How does a binder grip a surface where exposed leucine and valine side chains lie among charged residues and a strand's polar backbone? It has to cover the nonpolar groups while finding partners for the polar ones it takes out of water. This is the problem posed by the PhiH1 repressor-like protein from Halobacteria, and the binder here is a nanobody (VHH).

Target sequence, possibly one domain of the protein: MRLSGDFMVICDERILEYLSENETGTPKQMEDSGLVRFSRSYITQRAKVLLNHGMLRHLGNGVYTLSEEGQQYLDGELDAATLEPKEE

Starting nanobody: QVQLVESGGGMVQPGGSLRLSCAASGFTFSSYEMSWVRRAPGKGPEWVSYINDDGSLKLYADSVKGRFTISRDNAKNTLYLQMNSLKPEDTALYYCARLHQRLPEYDYWGQGTQVTVSS

Predicted structure:
């Protein structure tokens, strides 16, 4: 069972699932796949939130992959409520 | 000053191989994740490959999987890209790029090394 944090929305789940299945991806690729059914701009916004909470790794040029924490969340091994956004 | 200097490009026939190098200086190379990015004529940058700081995680764009291999030698402050089975569509200026430690962007890259694949 996944333990979501208050910061999370349904688009976040679709992004994490996409990356678990495809290893890497851009917001454009996620949108084009039909698997993340939100606008590219919204996917971009949510990917940045997930990155800020340590659930994604950014590989440059808009490419993301799951962090260890992101994979643990999908596997039900991490309570996302314990994740804190990076300090500014 | 941070410097990244790419080398090893050249002209090869389809099916050929090249090994690119990126010499890093002016920073603690072993503390940074790195990527190779290429820019074909008239096109924007395209991510090619990524390697984490100790080399334990390597990722590739679908277009190069099985043909390209990224590696690093932290003792020599050098990043590598082994390119096998080269195709004309691999023709591009290849850059090594340093990932920013906090922001979702590259903060430095070099001038690039040209790879040209033609018959």
């Amino acid at each position: 069972m996944r333990l979501s944090g208050d910061f999370m929305v349904i688009c976040d789940e679709r992004i994490l699932e996409y990356l678990s299945e495809n290893e890497t991806g851009t917001p454009k690729q996620m949108e084009d796949s039909g698997l993340v059914r939100f606008s590219r701009s919204y996917i971009t916004q949510r990917a940045k939130v997930l990155l800020n909470h340590g659930m994604l790794r950014h590989l440059g040029n808009g490419v993301y992959t799951l962090s260890e924490e992101g994979q643990q969340y999908l596997d039900g091994e991490l309570d996302a409520a314990t994740l804190e956004p990076k300090e500014e | 000053q941070v410097q990244l200097v790419e080398s090893g490009g050249g002209m090869v026939q389809p099916g050929g191989s090249l090994r690119l190098s990126c010499a890093a200086s002016g920073f603690t190379f072993s503390s940074y994740e790195m990527s190779w990015v290429r820019r074909a004529p008239g096109k924007g940058p395209e991510w090619v490959s990524y390697i984490n700081d100790d080399g334990s995680l390597k990722l590739y764009a679908d277009s190069v999987k099985g043909r390209f291999t990224i590696s690093r030698d932290n003792a020599k402050n050098t990043l590598y890209l082994q390119m096998n089975s080269l195709k004309p569509e691999d023709t591009a200026l290849y850059y090594c790029a340093r990932l920013h430690q906090r922001l979702p962007e590259y903060d430095y890259w070099g001038q690039g090394t040209q790879v040209t694949v033609s018959s």

Every structure and binding effect described here is computed rather than measured. Numbering runs sequentially along each chain, not by an antibody scheme.

Initially, the nanobody surrounds target Leu59 using its framework and its three binding loops, CDR1, CDR2 and CDR3. Each variant is made from, and compared with, the incumbent, the best design so far. Substitutions always refer to the binder.

## Variant 1: Two CDR2 positions

What does p.Tyr50Leu/p.Leu59Lys do?

Result: Predicted affinity falls sharply. Binder Tyr50 hydrogen-bonds to target Arg57, which a leucine side chain cannot do, and binder Leu59 rests against target Glu23, Thr24, Leu59 and Thr65. The variant cannot be placed reliably, so its own contacts are unknown.

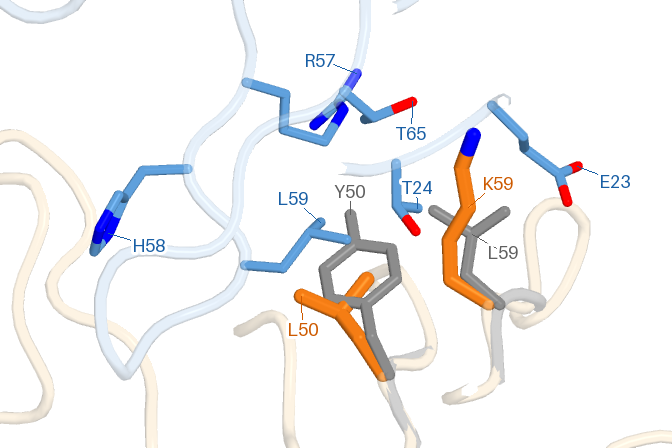
Substitutions p.Tyr50Leu/p.Leu59Lys are overlaid on the earlier pose, with old side chains gray, new ones orange and target residues, including Arg57 and Leu59, blue. Dashes in these pictures mark polar contacts in a single prediction; a bond that most other predictions lack is treated as absent in the text.

## Variant 2: Serine and tyrosine

How does p.Glu33Ser/p.Leu57Tyr, spanning CDR1 and CDR2, fare?

Result: Predicted affinity falls. Binder Glu33 forms a salt bridge with target Arg57, which binder Leu57 only grazes. The new binding geometry is uncertain, but removing the negative charge is a plausible cost.

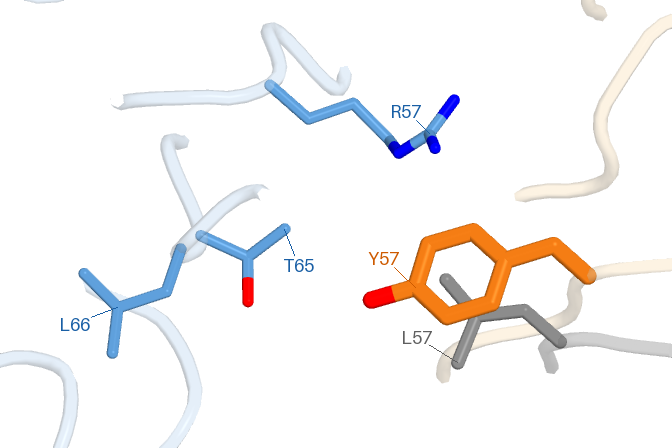
Substitution p.Leu57Tyr appears beside target Arg57, Thr65 and Leu66.

## Variant 3: Aromatics and glycine

What follows from p.Tyr50Trp/p.Leu57Phe/p.Pro104Gly?

Result: There is a fall in predicted affinity, with no dependable structure. In CDR3, binder Pro104 lies against target Leu51 and His58 and makes a backbone hydrogen bond to the latter. Glycine may loosen that loop, while the larger CDR2 rings may crowd target Arg57.

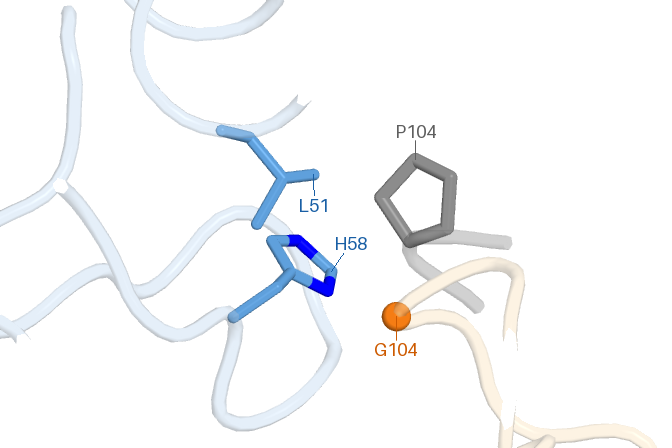
Substitution p.Pro104Gly is overlaid on the earlier pose near target Leu51 and His58.

## Variant 4: All three loops

How does the design respond to p.Glu33Met/p.Tyr50Gln/p.Tyr106Gln?

Result: Predicted affinity falls steeply. Two partners of target Arg57 are replaced, along with binder Tyr106, which hydrogen-bonds to the backbone of target Leu59. With the complex unresolved, the loss cannot be apportioned.

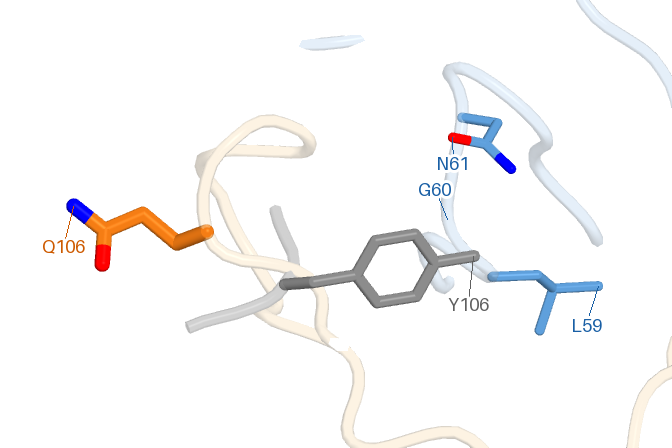
Substitution p.Tyr106Gln is shown with target Leu59, Gly60 and Asn61.

## Variant 5: Nonpolar exchanges

What is the effect of p.Met34Phe/p.Leu99Val, in CDR1 and CDR3?

Result: Predicted affinity holds about level, and the incumbent stays. Neither residue at binder position 34 keeps contact with the target. Binder Leu99 presses on target Leu59, whereas the shorter valine only brushes it and His58, apparently at little cost.

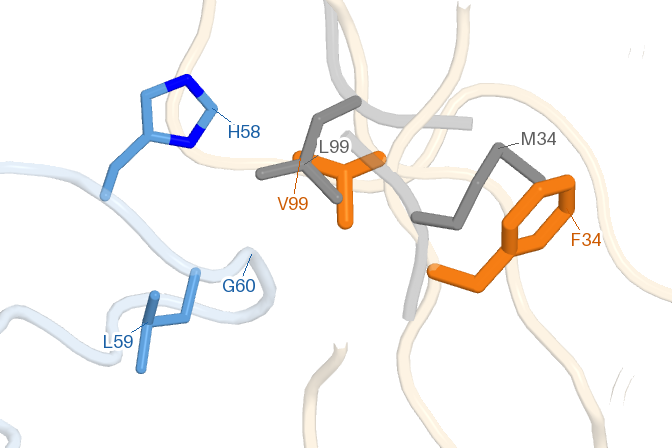
Substitutions p.Met34Phe/p.Leu99Val appear with target His58, Leu59 and Gly60.

## Variant 6: Larger rings

What happens with p.Tyr50Trp/p.Leu99Trp/p.Pro104Tyr?

Result: Predicted affinity falls. All three original residues already touch the target strand from Arg57 to Leu59. Larger rings may not fit there, although no trustworthy arrangement emerges to confirm this.

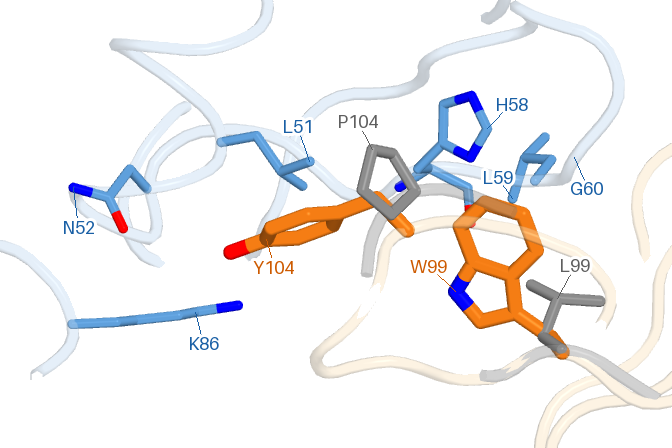
Substitutions p.Leu99Trp/p.Pro104Tyr are overlaid on the earlier pose near target Leu51, His58 and Leu59.

## Variant 7: An acid and an isomer

Where does p.Ser35Asp/p.Leu99Ile lead?

Result: The variant's predicted affinity falls, and its placement is doubtful. In CDR1, binder Ser35 hydrogen-bonds to the backbone of target Leu59. Aspartate might bury a charge there, while isoleucine changes the shape offered to the same leucine.

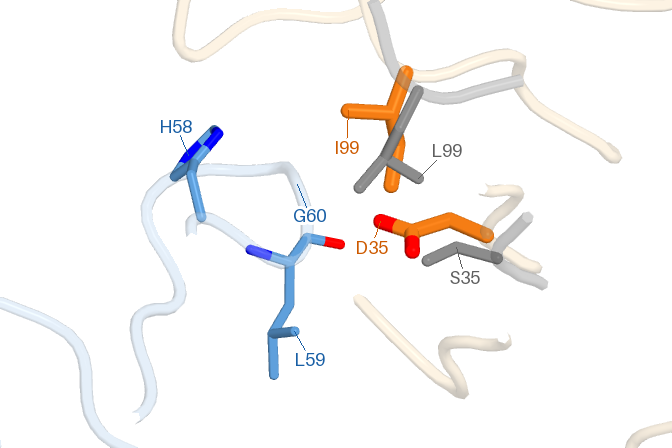
Substitutions p.Ser35Asp/p.Leu99Ile are drawn with target His58, Leu59 and Gly60.

## Variant 8: Proline and leucine

What does p.Tyr50Pro/p.Arg102Leu, in CDR2 and CDR3, do?

Result: Predicted affinity rises, making this the incumbent. Binder Arg102 has no lasting contact, but leucine settles against target Lys86, perhaps using its hydrocarbon stem while avoiding charge repulsion. Binder Pro50 still touches target Leu59 but gives up the bond to Arg57. Binder Trp47 replaces Ser35 in bonding to the target's Leu59 backbone. Neither substitution can be credited alone.

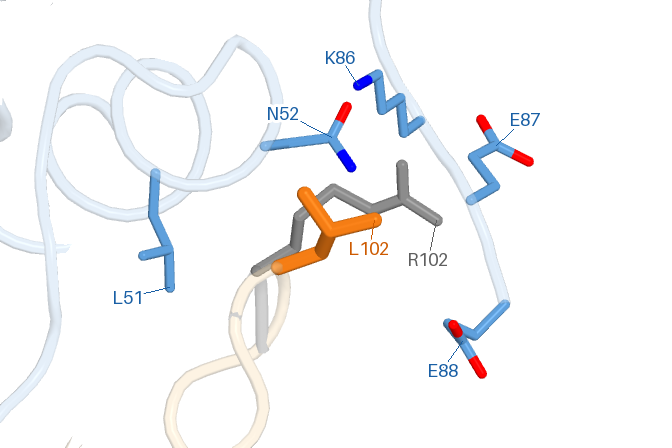
Substitution p.Arg102Leu appears near target Asn52, Lys86 and Glu88, with the old binder overlaid on the new pose.

## Variant 9: Three CDR3 positions

How does p.His100Tyr/p.Gln101Trp/p.Pro104Ser compare?

Result: Predicted affinity falls a long way. In the incumbent, His100 meets target Glu88, Gln101 skims the surface, and Pro104 nestles against target Lys48, Leu51 and His58. Added bulk or lost rigidity could upset this fit, but the new geometry is unclear.

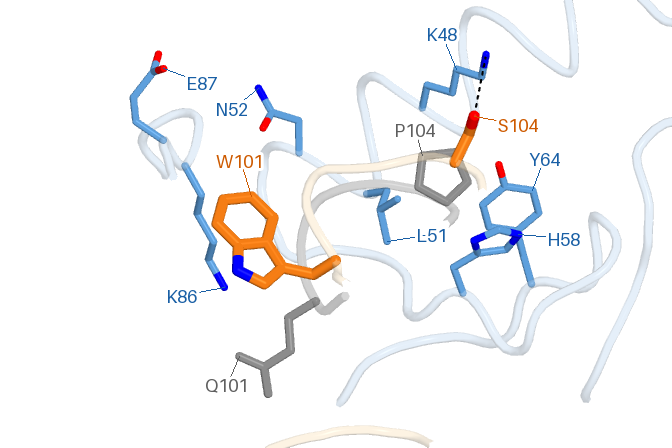
Substitutions p.Gln101Trp/p.Pro104Ser are shown with target Lys48, Leu51 and His58.

## Variant 10: Tyrosine and valine

What comes of p.Glu33Tyr/p.Leu59Val?

Result: A large fall in predicted affinity follows, without a reliable complex. Tyrosine cannot reproduce the salt bridge from binder Glu33 to target Arg57, and valine may fall short of target Val63, which binder Leu59 reaches.

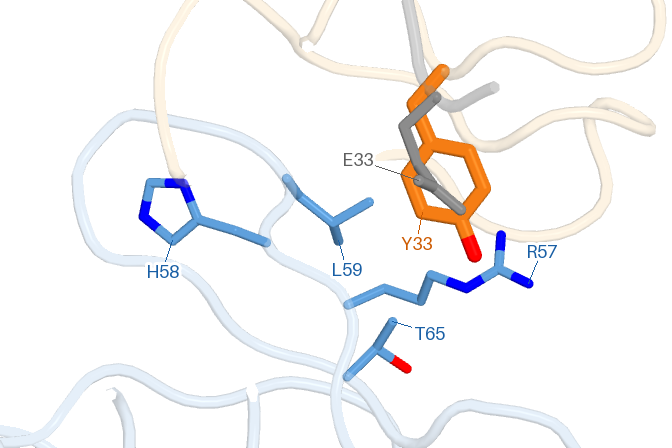
Substitution p.Glu33Tyr appears beside target Arg57, His58 and Leu59.

## Variant 11: Two prolines exchanged

What does p.Pro50Lys/p.Pro104Thr bring?

Result: Predicted affinity falls heavily. Lysine would put a charge where binder Pro50 covers target Leu59, and threonine lacks the ring that lies against target Leu51 and His58. Both explanations are inferences, since the variant finds no convincing position.

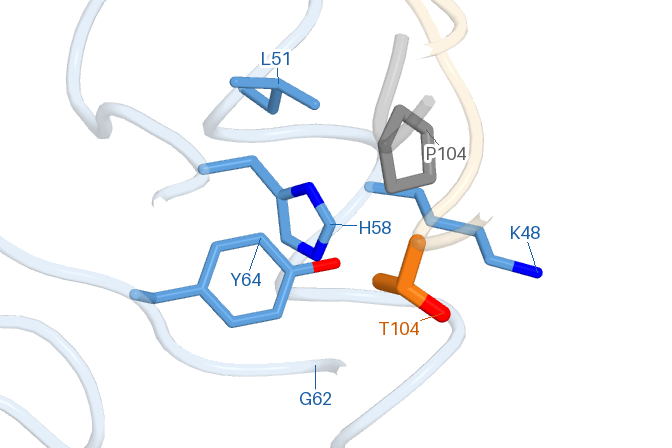
Substitution p.Pro104Thr is drawn with target Lys48, Leu51, His58 and Tyr64.

## Variant 12: A branch and a ring

How does p.Pro50Val/p.Leu103Tyr fare?

Result: Predicted affinity falls. Binder Pro50 touches target Leu59, and Leu103 in CDR3 touches target Glu88. Valine is also nonpolar, so shape may matter, but the variant's contacts are too uncertain to explain the result.

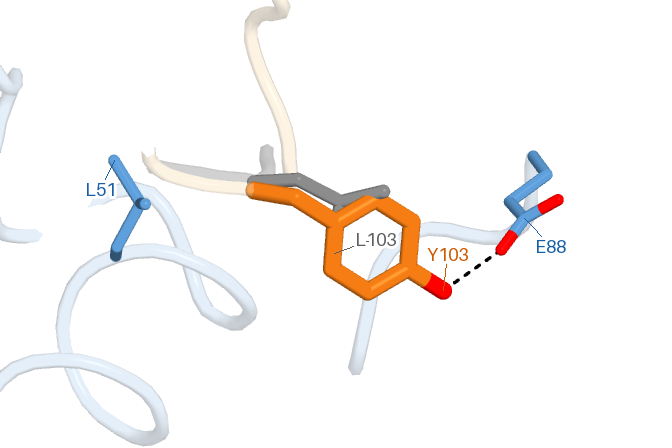
Substitution p.Leu103Tyr appears with target Leu51 and Glu88.

## Variant 13: Relocating a charge

What follows from p.Asp53Gln/p.Leu102Glu?

Result: Predicted affinity falls markedly, and no clear binding mode remains. In CDR2, binder Asp53 forms a salt bridge with target Arg57 that glutamine cannot keep. Glutamate at binder position 102 could pair with target Lys86, but might instead be repelled by target Glu87 and Glu88.

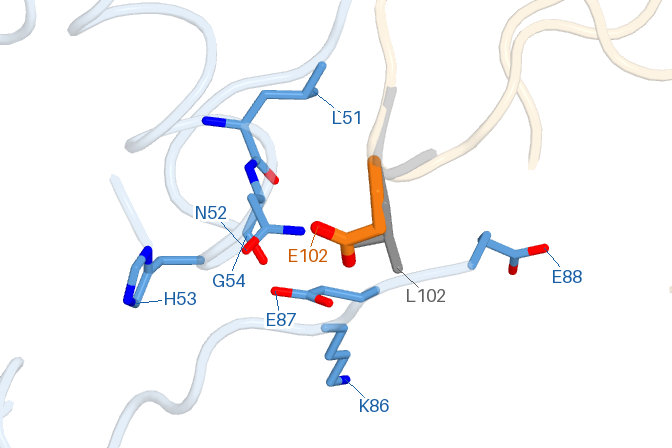
Substitution p.Leu102Glu is overlaid on the earlier pose near target Lys86, Glu87 and Glu88.

## Variant 14: Small polar residues

What is the effect of p.Asp53Ser/p.His100Asn?

Result: Predicted affinity rises, and both substitutions are carried forward. The salt bridge from binder Asp53 to target Arg57 disappears, as does the contact from binder His100 to target Glu88, and neither replacement finds a steady partner. The contacts do not explain the gain, but this bridge appears dispensable.

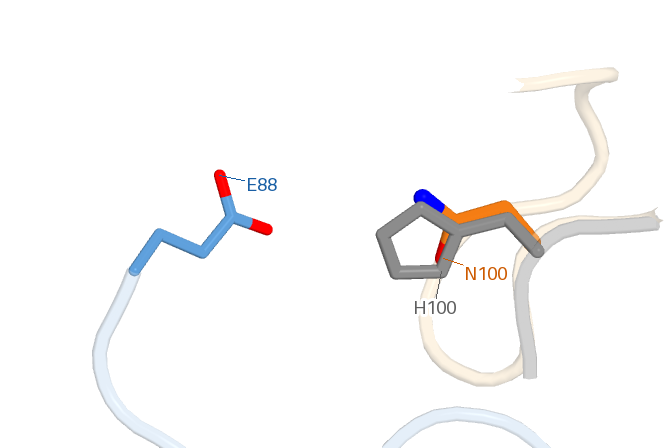
Substitution p.His100Asn is shown with target Glu88.

## Variant 15: Relocating a tyrosine

Where does p.Pro50Tyr/p.Leu99Val/p.Tyr106Asn lead?

Result: A rise in predicted affinity makes this the incumbent. Binder Tyr50 regains its hydrogen bond to target Arg57, and Val99 adds target Gly60 to leucine's contacts with His58 and Leu59. Binder Asn106 gives up tyrosine's faint touch on target Gly60 and Asn61. The nanobody also shifts: its Ser35 bonds to the target backbone again, and its framework residues Val37 and Pro45 engage target Asn61. The gain may belong to this whole rearrangement.

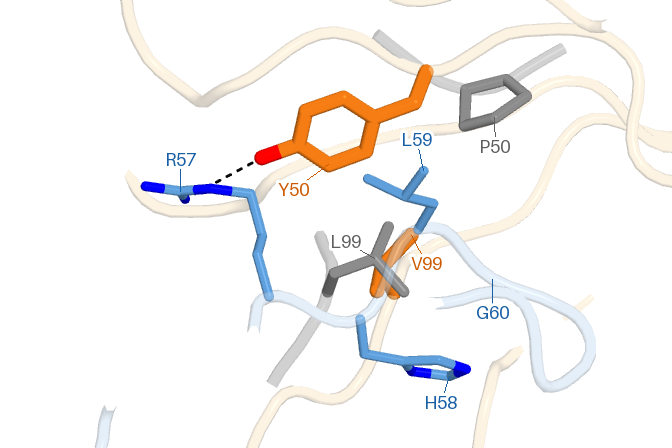
Substitutions p.Pro50Tyr/p.Leu99Val appear along target Arg57 to Gly60.

## Variant 16: Neighbouring leucines

What happens with p.Leu102Val/p.Leu103Met?

Result: Predicted affinity is essentially unchanged, so the incumbent remains. Binder Leu102 lies against target Lys86 and Glu88, while valine merely grazes target Asn52. Methionine drops a marginal contact with target Glu88. These contacts therefore seem to contribute little.

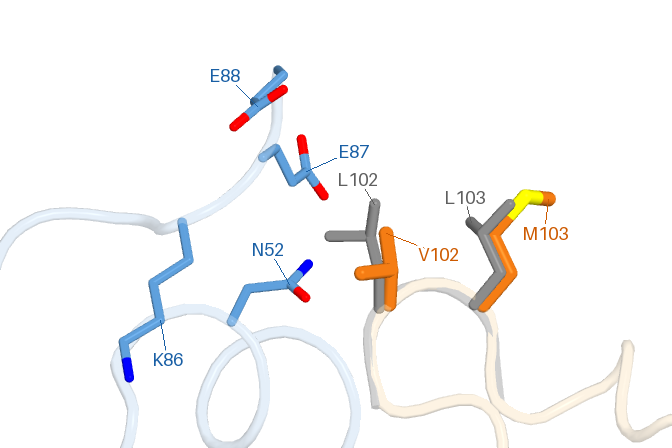
Substitutions p.Leu102Val/p.Leu103Met are drawn with target Asn52, Lys86 and Glu88.

## Variant 17: Size and polarity in CDR3

How does p.Val99Ala/p.Asn100Arg/p.Leu102Thr compare?

Result: Predicted affinity falls sharply. Alanine scarcely reaches target His58, Leu59 and Gly60, which valine covers, and binder Asp107 loses its hydrogen bond to the backbone of target Asn61. Binder Arg100 keeps a backbone bond to target His58, and Thr102 still meets target Lys86. Looser packing on the strand is one possible cause, added charge another.

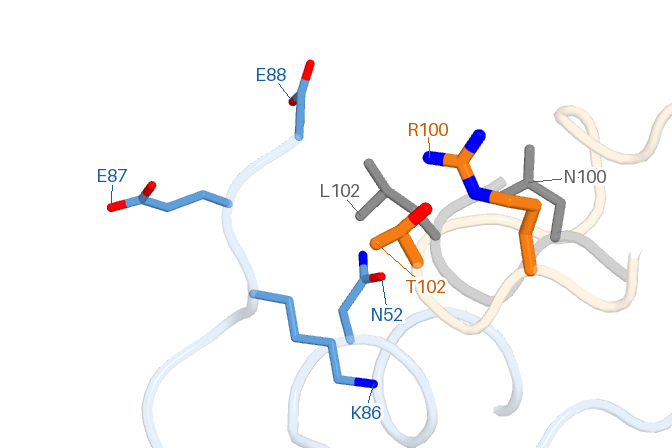
Substitutions p.Asn100Arg/p.Leu102Thr appear with target Asn52, Lys86 and Glu88.

## Variant 18: CDR2 revisited

What does p.Tyr50Ile/p.Leu59Tyr do?

Result: The fall in predicted affinity is large. Isoleucine lacks the hydroxyl that bonds to target Arg57, and tyrosine may be too bulky where binder Leu59 meets target Leu59 and Thr65. The modelled complex is too uncertain to check either idea.

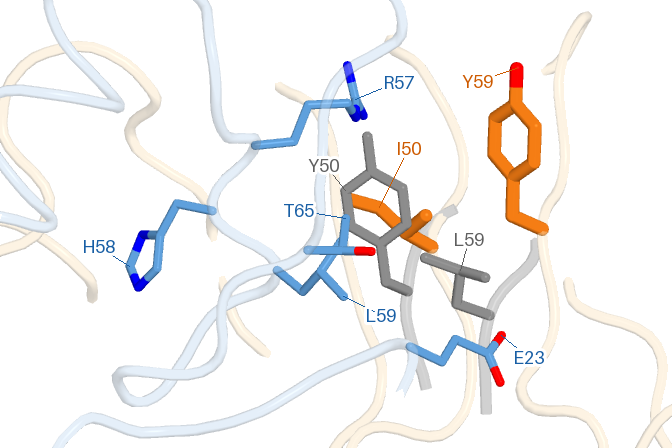
Substitutions p.Tyr50Ile/p.Leu59Tyr are shown with target Arg57, Leu59 and Thr65.

## Variant 19: Three starting residues

What comes of p.Ser53Asp/p.Leu102Arg/p.Asn106Tyr?

Result: Predicted affinity falls. Binder Tyr106 bonds to the backbone of target Leu59, but binder Trp47 loses its own bond there, and Val37 leaves target Asn61. Binder Arg102 loses leucine's contacts, and Asp53 finds no stable partner. Tyrosine may gain its contacts at the framework's expense, though its effect is not isolated.

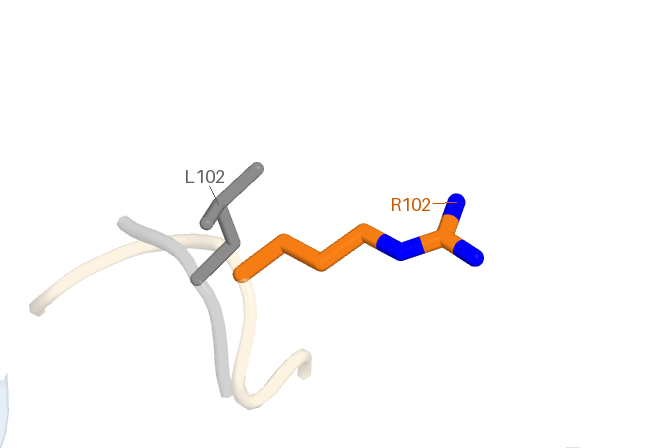
Substitution p.Leu102Arg is shown with the old binder overlaid on the new pose and no target residue near enough to draw.

## What the target asks of a binder

The best design overall is variant 15: QVQLVESGGGMVQPGGSLRLSCAASGFTFSSYEMSWVRRAPGKGPEWVSYINSDGSLKLYADSVKGRFTISRDNAKNTLYLQMNSLKPEDTALYYCARVNQLLPENDYWGQGTQVTVSS

It differs from the start by p.Asp53Ser/p.Leu99Val/p.His100Asn/p.Arg102Leu/p.Tyr106Asn. Its predicted affinity is far higher, and its interface is modelled with confidence.

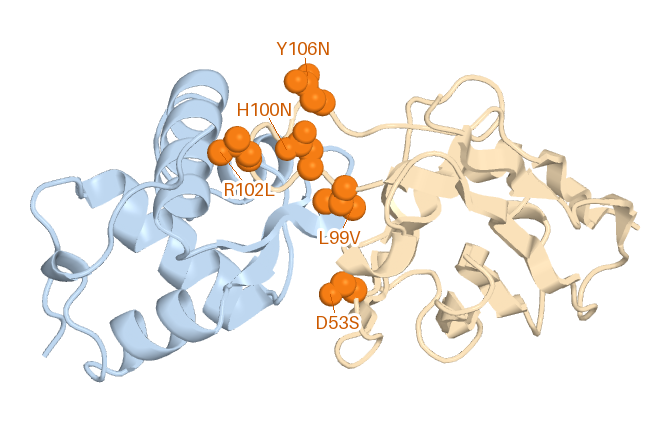
The final complex shows the target in pale blue and the binder in pale orange, with side chains that differ from the start as orange spheres.

The predictions favor a binder built around the target strand from Arg57 to Gly60. Binder Trp47, Tyr50, Leu59 and Val99 give target Leu59 a nonpolar cover, while an acid at 33 and a hydroxyl at 50 engage target Arg57. Binder Ser35, Trp47, Gln101 and Asp107 hydrogen-bond to the target backbone, and a compact proline at 104 fits between helix and strand. Salt bridges join binder Lys65 to target Glu23 and binder Glu105 to target Lys48.

Because substitutions always come in groups, preferences at single positions are tentative. The predictions favor tyrosine or proline at binder position 50, valine or leucine at 99 and 102, and small neutral polar residues at 53, 100 and 106. They disfavor replacing binder Glu33, Leu59 or Pro104, and putting new charges or tryptophans beside target Leu59.